User: My starting design is a nanobody against a bacterial ester cyclase. How does it sit on the target?

Target: MSEQNKQIVRHYFEGLDAQKSPPAEWVTPEFILHIAGSPDMNLNAALEFSVGLVTAVPNLTHPIVELVAEGDKVSYRGRYEGTQSAPYLGAMGPSGVLSATGAGVFRIADGKVAELWIWPDTMTVLQQLGVLPQQG

Starting nanobody: QVQLVETGGGLVQPGGSLKLSCAASGSDSGGWLYGWYRQAPGKQRELVATMVFDYPAISEDSVKGRFTISRDNAKNTVYLQMNSLKPEDTAVYYCNAYDMFKGSKEYWGQGTQVTVSS

Computed backbone of the complex, before any changes:
């Protein structure tokens, strides 16, 4: 049911924000994370990936702007919000603020997230964290 | 373990060009973030350029338009093309890399000397 699947996605983000990593209780054992432009990651790889970002932005949250569900898919539009308190990939951003957008699609199976495709605004995130220079 | 080896440094006259290479050895590819840093005598090490996946960037204003970063994934190598070199570009140039997928582990090369003088 579309509303049940949306609620699973809300639990996923609540767990992500509380645990600072993909919540194991809300993903299937065969969970795959797809980040545009990056290698696909199983849960262990996603946990290892998140260490650097969470260390740099320990109060990172993922506010939901919109969820749209059909069948076993839930589309997500949302934000990445937080304050940088340590370097990310050797860099500190000019303001220490992370505020960017992103989108993704969840595939739900067995009451949990089985696959997740995300398209973050990677340029803005890396510029805000000082990894890429700001556009002049 | 991953090792970074820089080559391509040397002595060059003002207005000349050099191409630095940073070859990565190890089992990793595709997920690496690379940076070129430089350190002139008596100065702090400064970031010059980054290659984040396929997003190149020149971080130092004084080298914009003169330096270009590129990569060859088949060779696990990152390049810094340095054109229109000036005496102010004299420094030891270091390659740096982060393994984004292994807790952001950091690697440094030993550096290569670039000297621009007449």
């Amino acid at each position: 049911m579309s509303e049940q699947n949306k609620q699973i996605v809300r639990h996923y983000f609540e767990g992500l924000d509380a645990q600072k990593s993909p919540p194991a209780e809300w993903v299937t054992p065969e969970f795959i994370l797809h980040i545009a432009g990056s290698p696909d990651m199983n849960l262990n790889a996603a946990l290892e990936f998140s260490v650097g970002l969470v260390t740099a932005v320990p109060n990172l949250t993922h506010p939901i702007v919109e969820l749209v569900a059909e069948g076993d898919k839930v589309s997500y539009r949302g934000r990445y919000e937080g304050t940088q308190s340590a370097p990310y990939l050797g860099a500190m951003g000019p303001s220490g603020v992370l505020s960017a957008t992103g989108a993704g699609v969840f595939r739900i199976a067995d009451g949990k997230v089985a696959e997740l495709w995300i398209w973050p605004d990677t340029m803005t995130v890396l510029q805000q964290l000082g990894v890429l220079p700001q556009q002049g | 373990q991953v090792q970074l080896v820089e080559t391509g440094g040397g002595l060059v006259q003002p207005g000349g060009s050099l191409k630095l290479s940073c070859a990565a050895s190890g089992s990793d590819s595709g997920g690496w973030l690379y940076g070129w840093y430089r350190q002139a005598p008596g100065k702090q090490r400064e970031l010059v350029a980054t290659m984040v996946f396929d997003y190149p960037a020149i971080s130092e204003d004084s080298v914009k338009g003169r330096f270009t970063i590129s990569r060859d994934n088949a060779k696990n190598t990152v390049y810094l093309q340095m054109n229109s070199l000036k005496p102010e570009d004299t420094a030891v140039y270091y390659c740096n890399a982060y393994d984004m997928f292994k807790g952001s582990k950091e690697y440094w090369g030993q550096g290569t000397q670039v000297t621009v003088s007449s």

Advisor: It sits on a largely hydrophobic surface. In CDR2, V52 rests against target L126 and L132, Y55 against target M123, and A57 against target P133. L33 in CDR1 meets target L89 and V131. In CDR3, Y98 and M100 also lean on target L89, while F101 contacts target S38, P39, M41 and F49. Binder Y98 hydrogen-bonds to the backbone of target G90, and binder G103 makes a backbone-to-backbone hydrogen bond with target E48.

Numbering is sequential along each chain, with no antibody scheme. All structures and binding changes here are computational predictions, not observations.

User: What does K102N do to the nanobody?

Advisor: It is computed to be unfavorable, so the starting design remains the parent. K102 only grazes target E48, and the mutant cannot be placed reliably. Losing a positive charge near that glutamate may matter, though so faint a contact is thin evidence.

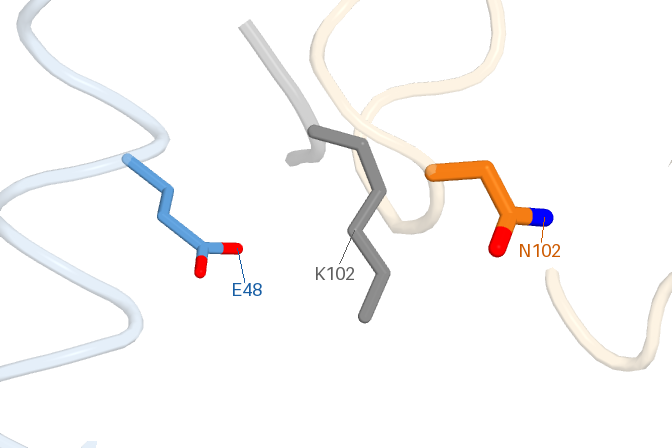
K102N overlaid on the parent's pose near target E48, with the old side chain gray, the new one orange and target residues blue. Dashes in these pictures mark polar contacts in a single prediction; a bond that most other predictions lack is treated as absent in the text.

User: And F53Q, in CDR2?

Advisor: The predicted effect is negative, and the parent stays. F53 lightly brushes target S38, and the glutamine mutant has no dependable pose. An aromatic ring may suit this spot better than a polar amide, but the parent's contacts do not show why.

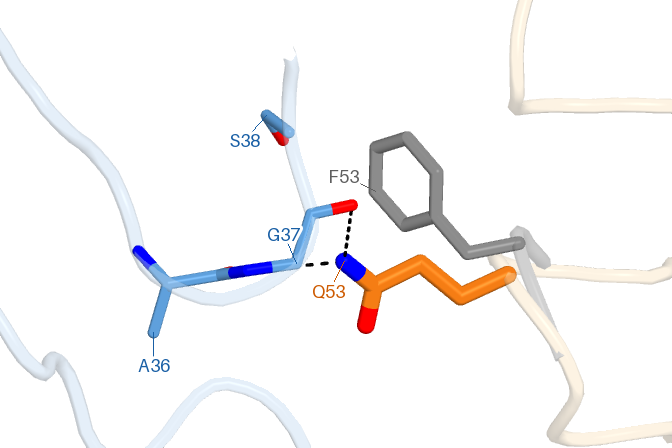
F53Q beside target A36, G37 and S38.

User: How does P56S+G103A fare?

Advisor: This mutant is expected to be a stronger binder and becomes the parent. A103 lies against target V51, whereas glycine offers the backbone hydrogen bond to target E48. S56 just reaches target L132, where proline has no lasting contact. Elsewhere, binder Y55 gains target T122, and binder Y98 loses its hydrogen bond. A methyl group against valine is a plausible benefit, but neither substitution is tested alone.

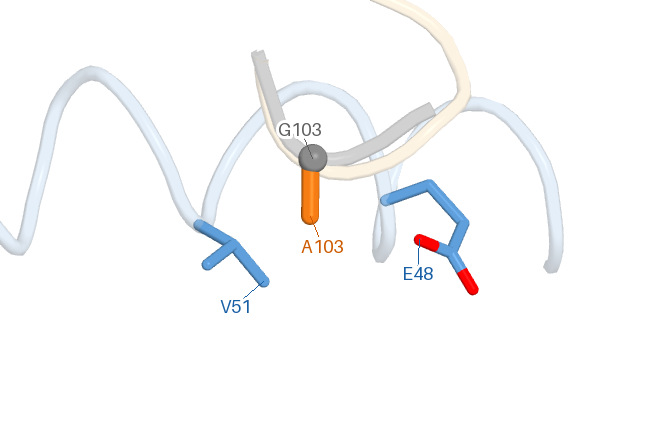
G103A with target E48 and V51.

User: What about Y34F+F101H?

Advisor: The pair is computed to be favorable, and both substitutions carry forward. Neither residue at binder position 34 has a consistent target contact. H101 keeps target P39 and M41 but trades target F49 for A45, while binder L33 loses target V131. Histidine preserves a flat ring in a smaller, more polar form, and removing the hydroxyl at 34 could act within the nanobody. Their contributions cannot be separated.

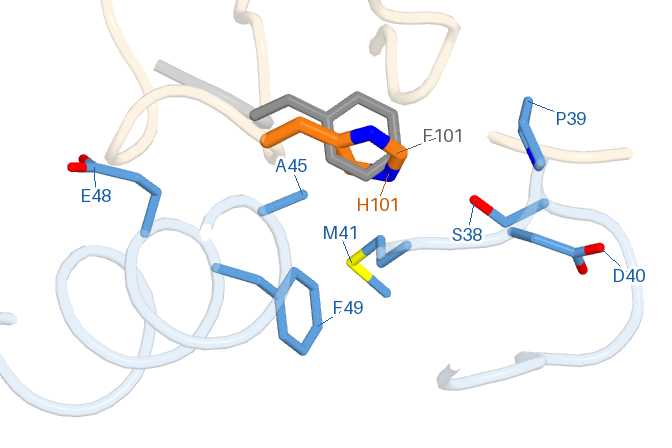
F101H among target S38, P39, D40, M41, A45, E48 and F49.

User: What happens with Y55R?

Advisor: The predicted effect is strongly negative, so the parent is unchanged. Y55 lies across target T122, M123 and L132, and with arginine no convincing complex emerges. This mostly nonpolar patch probably suits a broad ring and offers little compensation for burying a charge.

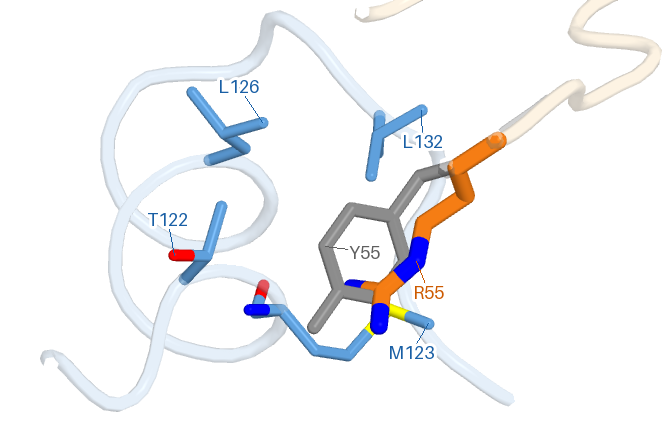
Y55R against target T122, M123, L126 and L132.

User: How does Y98D compare with the parent?

Advisor: It is expected to be a much weaker binder and is dropped. Y98 covers target L89 and G90, while the mutant's placement is uncertain. Aspartate is short and costly to strip of water, which likely makes it a poor partner for leucine.

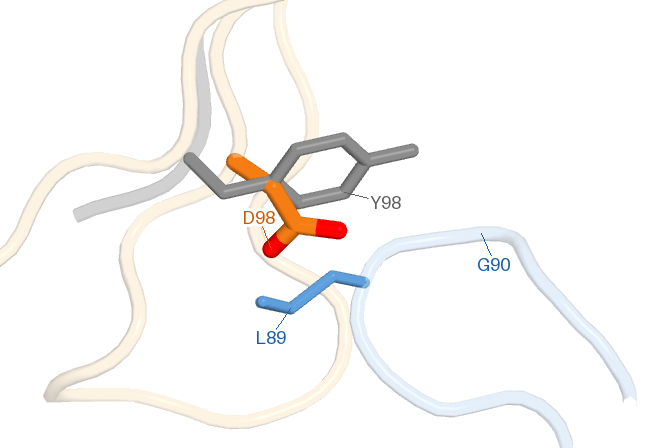
Y98D beside target L89 and G90.

User: And Y55M+Y98M?

Advisor: That combination is computed to be highly unfavorable, so both tyrosines stay. In the parent, Y55 meets target T122, M123 and L132, and Y98 meets target L89 and G90. The mutant has no trustworthy pose. Methionine is nonpolar but flexible, which suggests that hydrophobicity alone is insufficient at one or both positions.

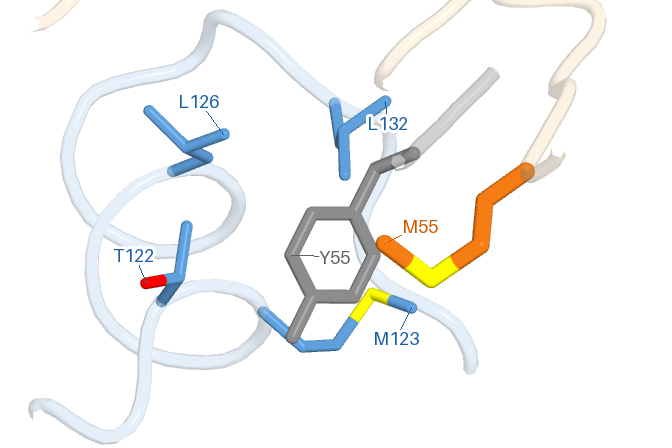
Y55M with target T122, M123, L126 and L132.

User: What does Y98H give?

Advisor: Its predicted effect is negative, and the parent keeps Y98. Histidine still contacts target L89 but no longer rests on target G90. The smaller ring seems to replace only part of the surface that tyrosine supplies.

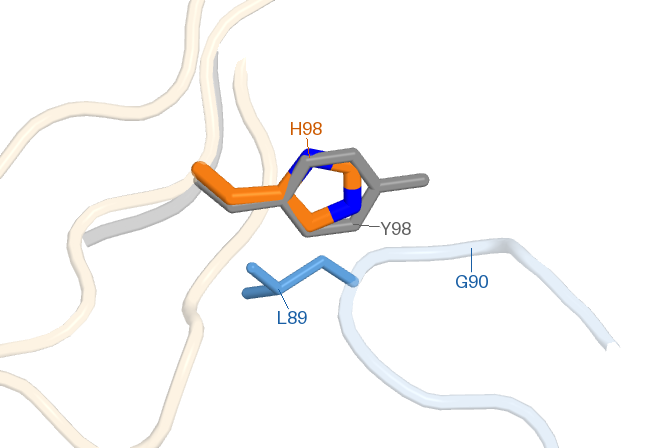
Y98H next to target L89 and G90.

User: What about L33A, in CDR1?

Advisor: This mutant is expected to be a much stronger binder and takes over as the parent. Alanine retains leucine's contact with target L89. The gains appear in CDR2, where V52 now also reaches target L89 and F53 meets target F49. A reasonable inference is that leucine's bulk holds neighboring binder residues away, and trimming it lets them settle against the target.

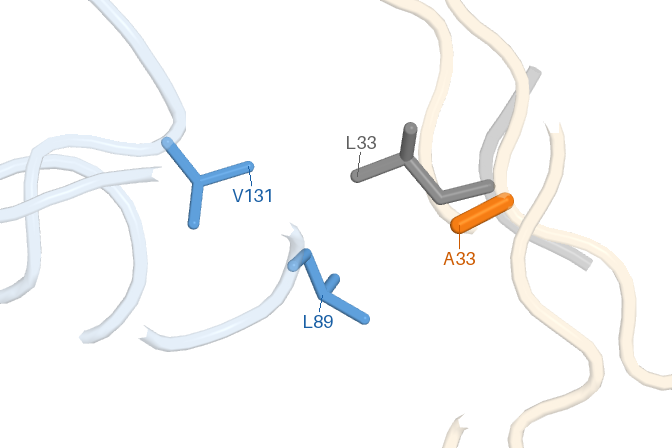
L33A with target L89 and V131.

User: How does D54G fare?

Advisor: It is computed to be about neutral and is not adopted. Aspartate and glycine both merely skim target G37, so the acidic side chain appears to contribute little. Binder F53 loses its contact with target G37, at no evident net cost.

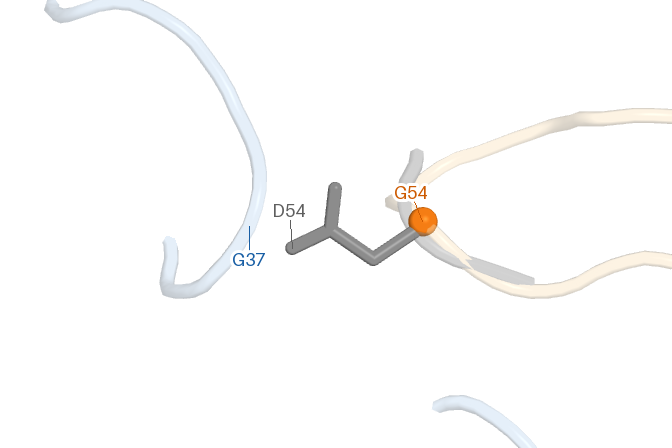
D54G near target G37.

User: And G30S+Y98K?

Advisor: The predicted effect is strongly negative, leaving the parent in place. Binder position 30 only grazes target P39 with either residue. In this parent, Y98 again hydrogen-bonds to the backbone of target G90; lysine loses that bond while still touching target L89. Putting a charge by that leucine is the likelier problem, though this pair alone cannot establish it.

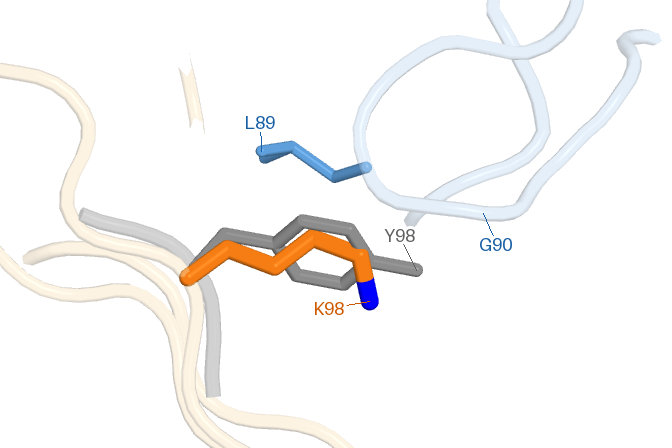
Y98K alongside target L89 and G90.

User: What comes of G31S+A33G?

Advisor: It is computed to be very unfavorable, and neither substitution is kept. G31 lies just within reach of target P39, and A33 rests on target L89. The mutant has no reliable placement. Glycine at 33 removes the remaining methyl group and may loosen the loop, while serine at 31 may disturb a backbone shape that needs glycine. Either could be responsible.

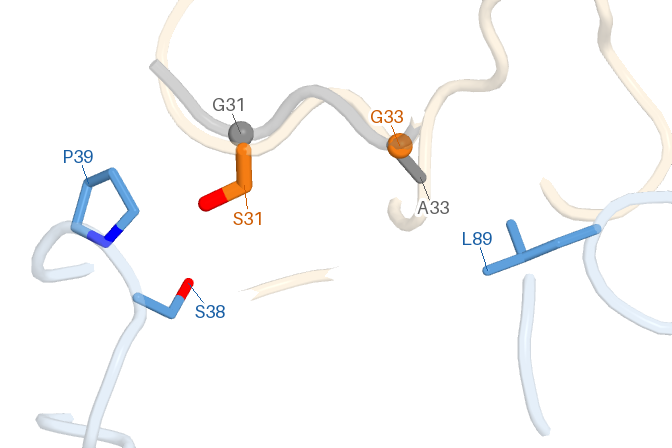
G31S+A33G overlaid on the parent's pose, with target S38, P39 and L89.

User: What does G30S do by itself?

Advisor: It is expected to bind about as well as the parent, which is retained. Serine keeps the same glancing contact with target P39, and binder H101 gains a hydrogen bond to target S38 without a clear benefit. This points to Y98K as the main source of the predicted loss in G30S+Y98K.

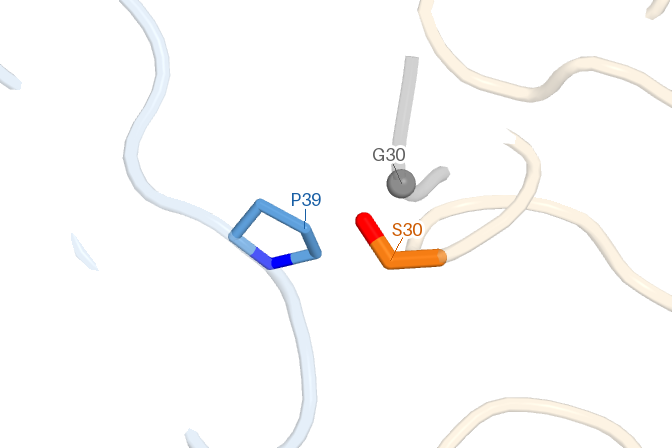
G30S near target P39.

User: How about Y98E+M100N?

Advisor: This mutant is expected to be a far weaker binder and is set aside. In the parent, Y98 contacts target L89 and bonds to target G90, while M100 spans target F49 and L89. No well-defined pose emerges for the mutant. An acid and a short amide probably match these greasy residues poorly, although the cost of each is unresolved.

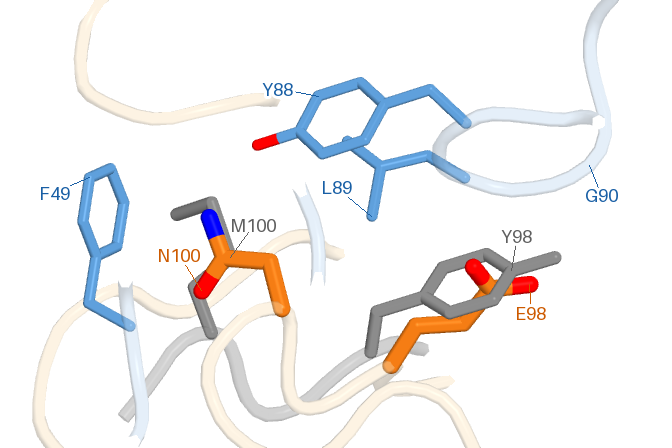
Y98E+M100N among target F49, Y88, L89 and G90.

User: And Y98V?

Advisor: The substitution is computed to be unfavorable, so tyrosine stays. Valine touches target L89, but its side chain cannot hydrogen-bond to target G90. Binder H101 also gains a hydrogen bond to target S38 and loses contact with target A45. As with Y98H, the predicted penalty is milder than in mutants with a charge at 98, suggesting that these side chains do part of tyrosine's job.

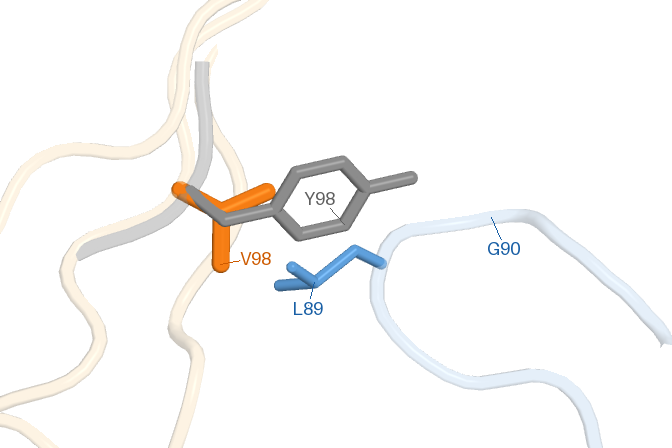
Y98V with target L89 and G90.

User: What does A33L+Y55L do?

Advisor: Its predicted effect is strongly negative, and the parent stands. L33 still meets target L89, but binder V52 loses target L89 and binder F53 loses target F49, the very contacts gained with L33A. L55 keeps target T122, M123 and L132 but gives up target L126. Restoring bulk at 33 could explain much of the loss, so the cost of Y55L itself is uncertain.

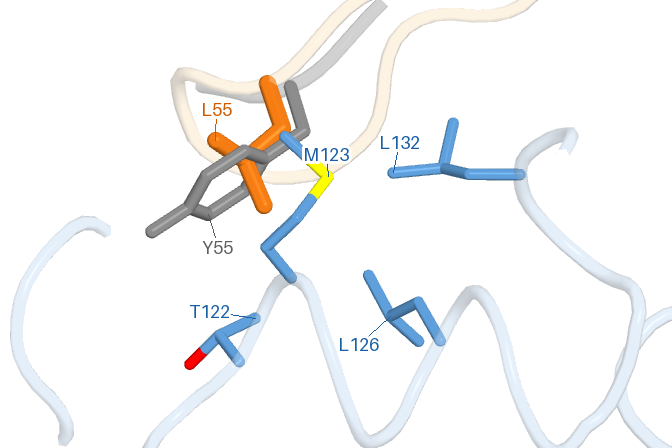
Y55L against target T122, M123, L126 and L132.

User: Which design comes out best overall?

Advisor: The one carrying L33A+Y34F+P56S+F101H+G103A. It is expected to be a much stronger binder than the start, and its interface is modelled with confidence.

Final nanobody: QVQLVETGGGLVQPGGSLKLSCAASGSDSGGWAFGWYRQAPGKQRELVATMVFDYSAISEDSVKGRFTISRDNAKNTVYLQMNSLKPEDTAVYYCNAYDMHKASKEYWGQGTQVTVSS

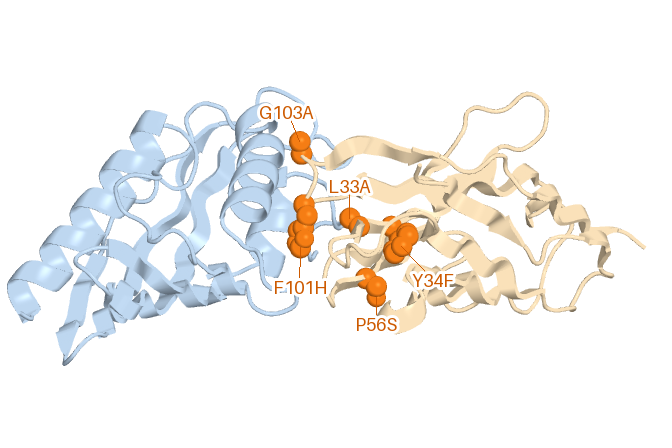
The whole final complex, with the target pale blue, the binder pale orange and side chains that differ from the start as orange spheres.

User: So what does this target want from a binder?

Advisor: The predictions favor close, mostly nonpolar packing around target L89, supplied by binder A33, V52, Y98 and M100. Position 33 does better with alanine than leucine, apparently because it leaves room for its neighbors. At 98, tyrosine leads every alternative tried, offering a ring for target L89 and a hydrogen bond to the backbone of target G90.

In CDR2, they favor aromatic side chains: Y55 over target T122, M123, L126 and L132, and F53 against target G37, S38, F49 and T122. The small A57 meets target P133. In CDR3, M100 also reaches target F49, H101 fits against target P39, M41 and A45, and A103 touches target V51 while its backbone hydrogen-bonds to target E48. Support for H101 and A103 comes only from paired substitutions.

Binder positions 30 and 54 tolerate the changes tried. The predictions argue against charge at 55 or 98, amides at 53 or 102, leucine's bulk at 33, and glycine at 33 combined with serine at 31.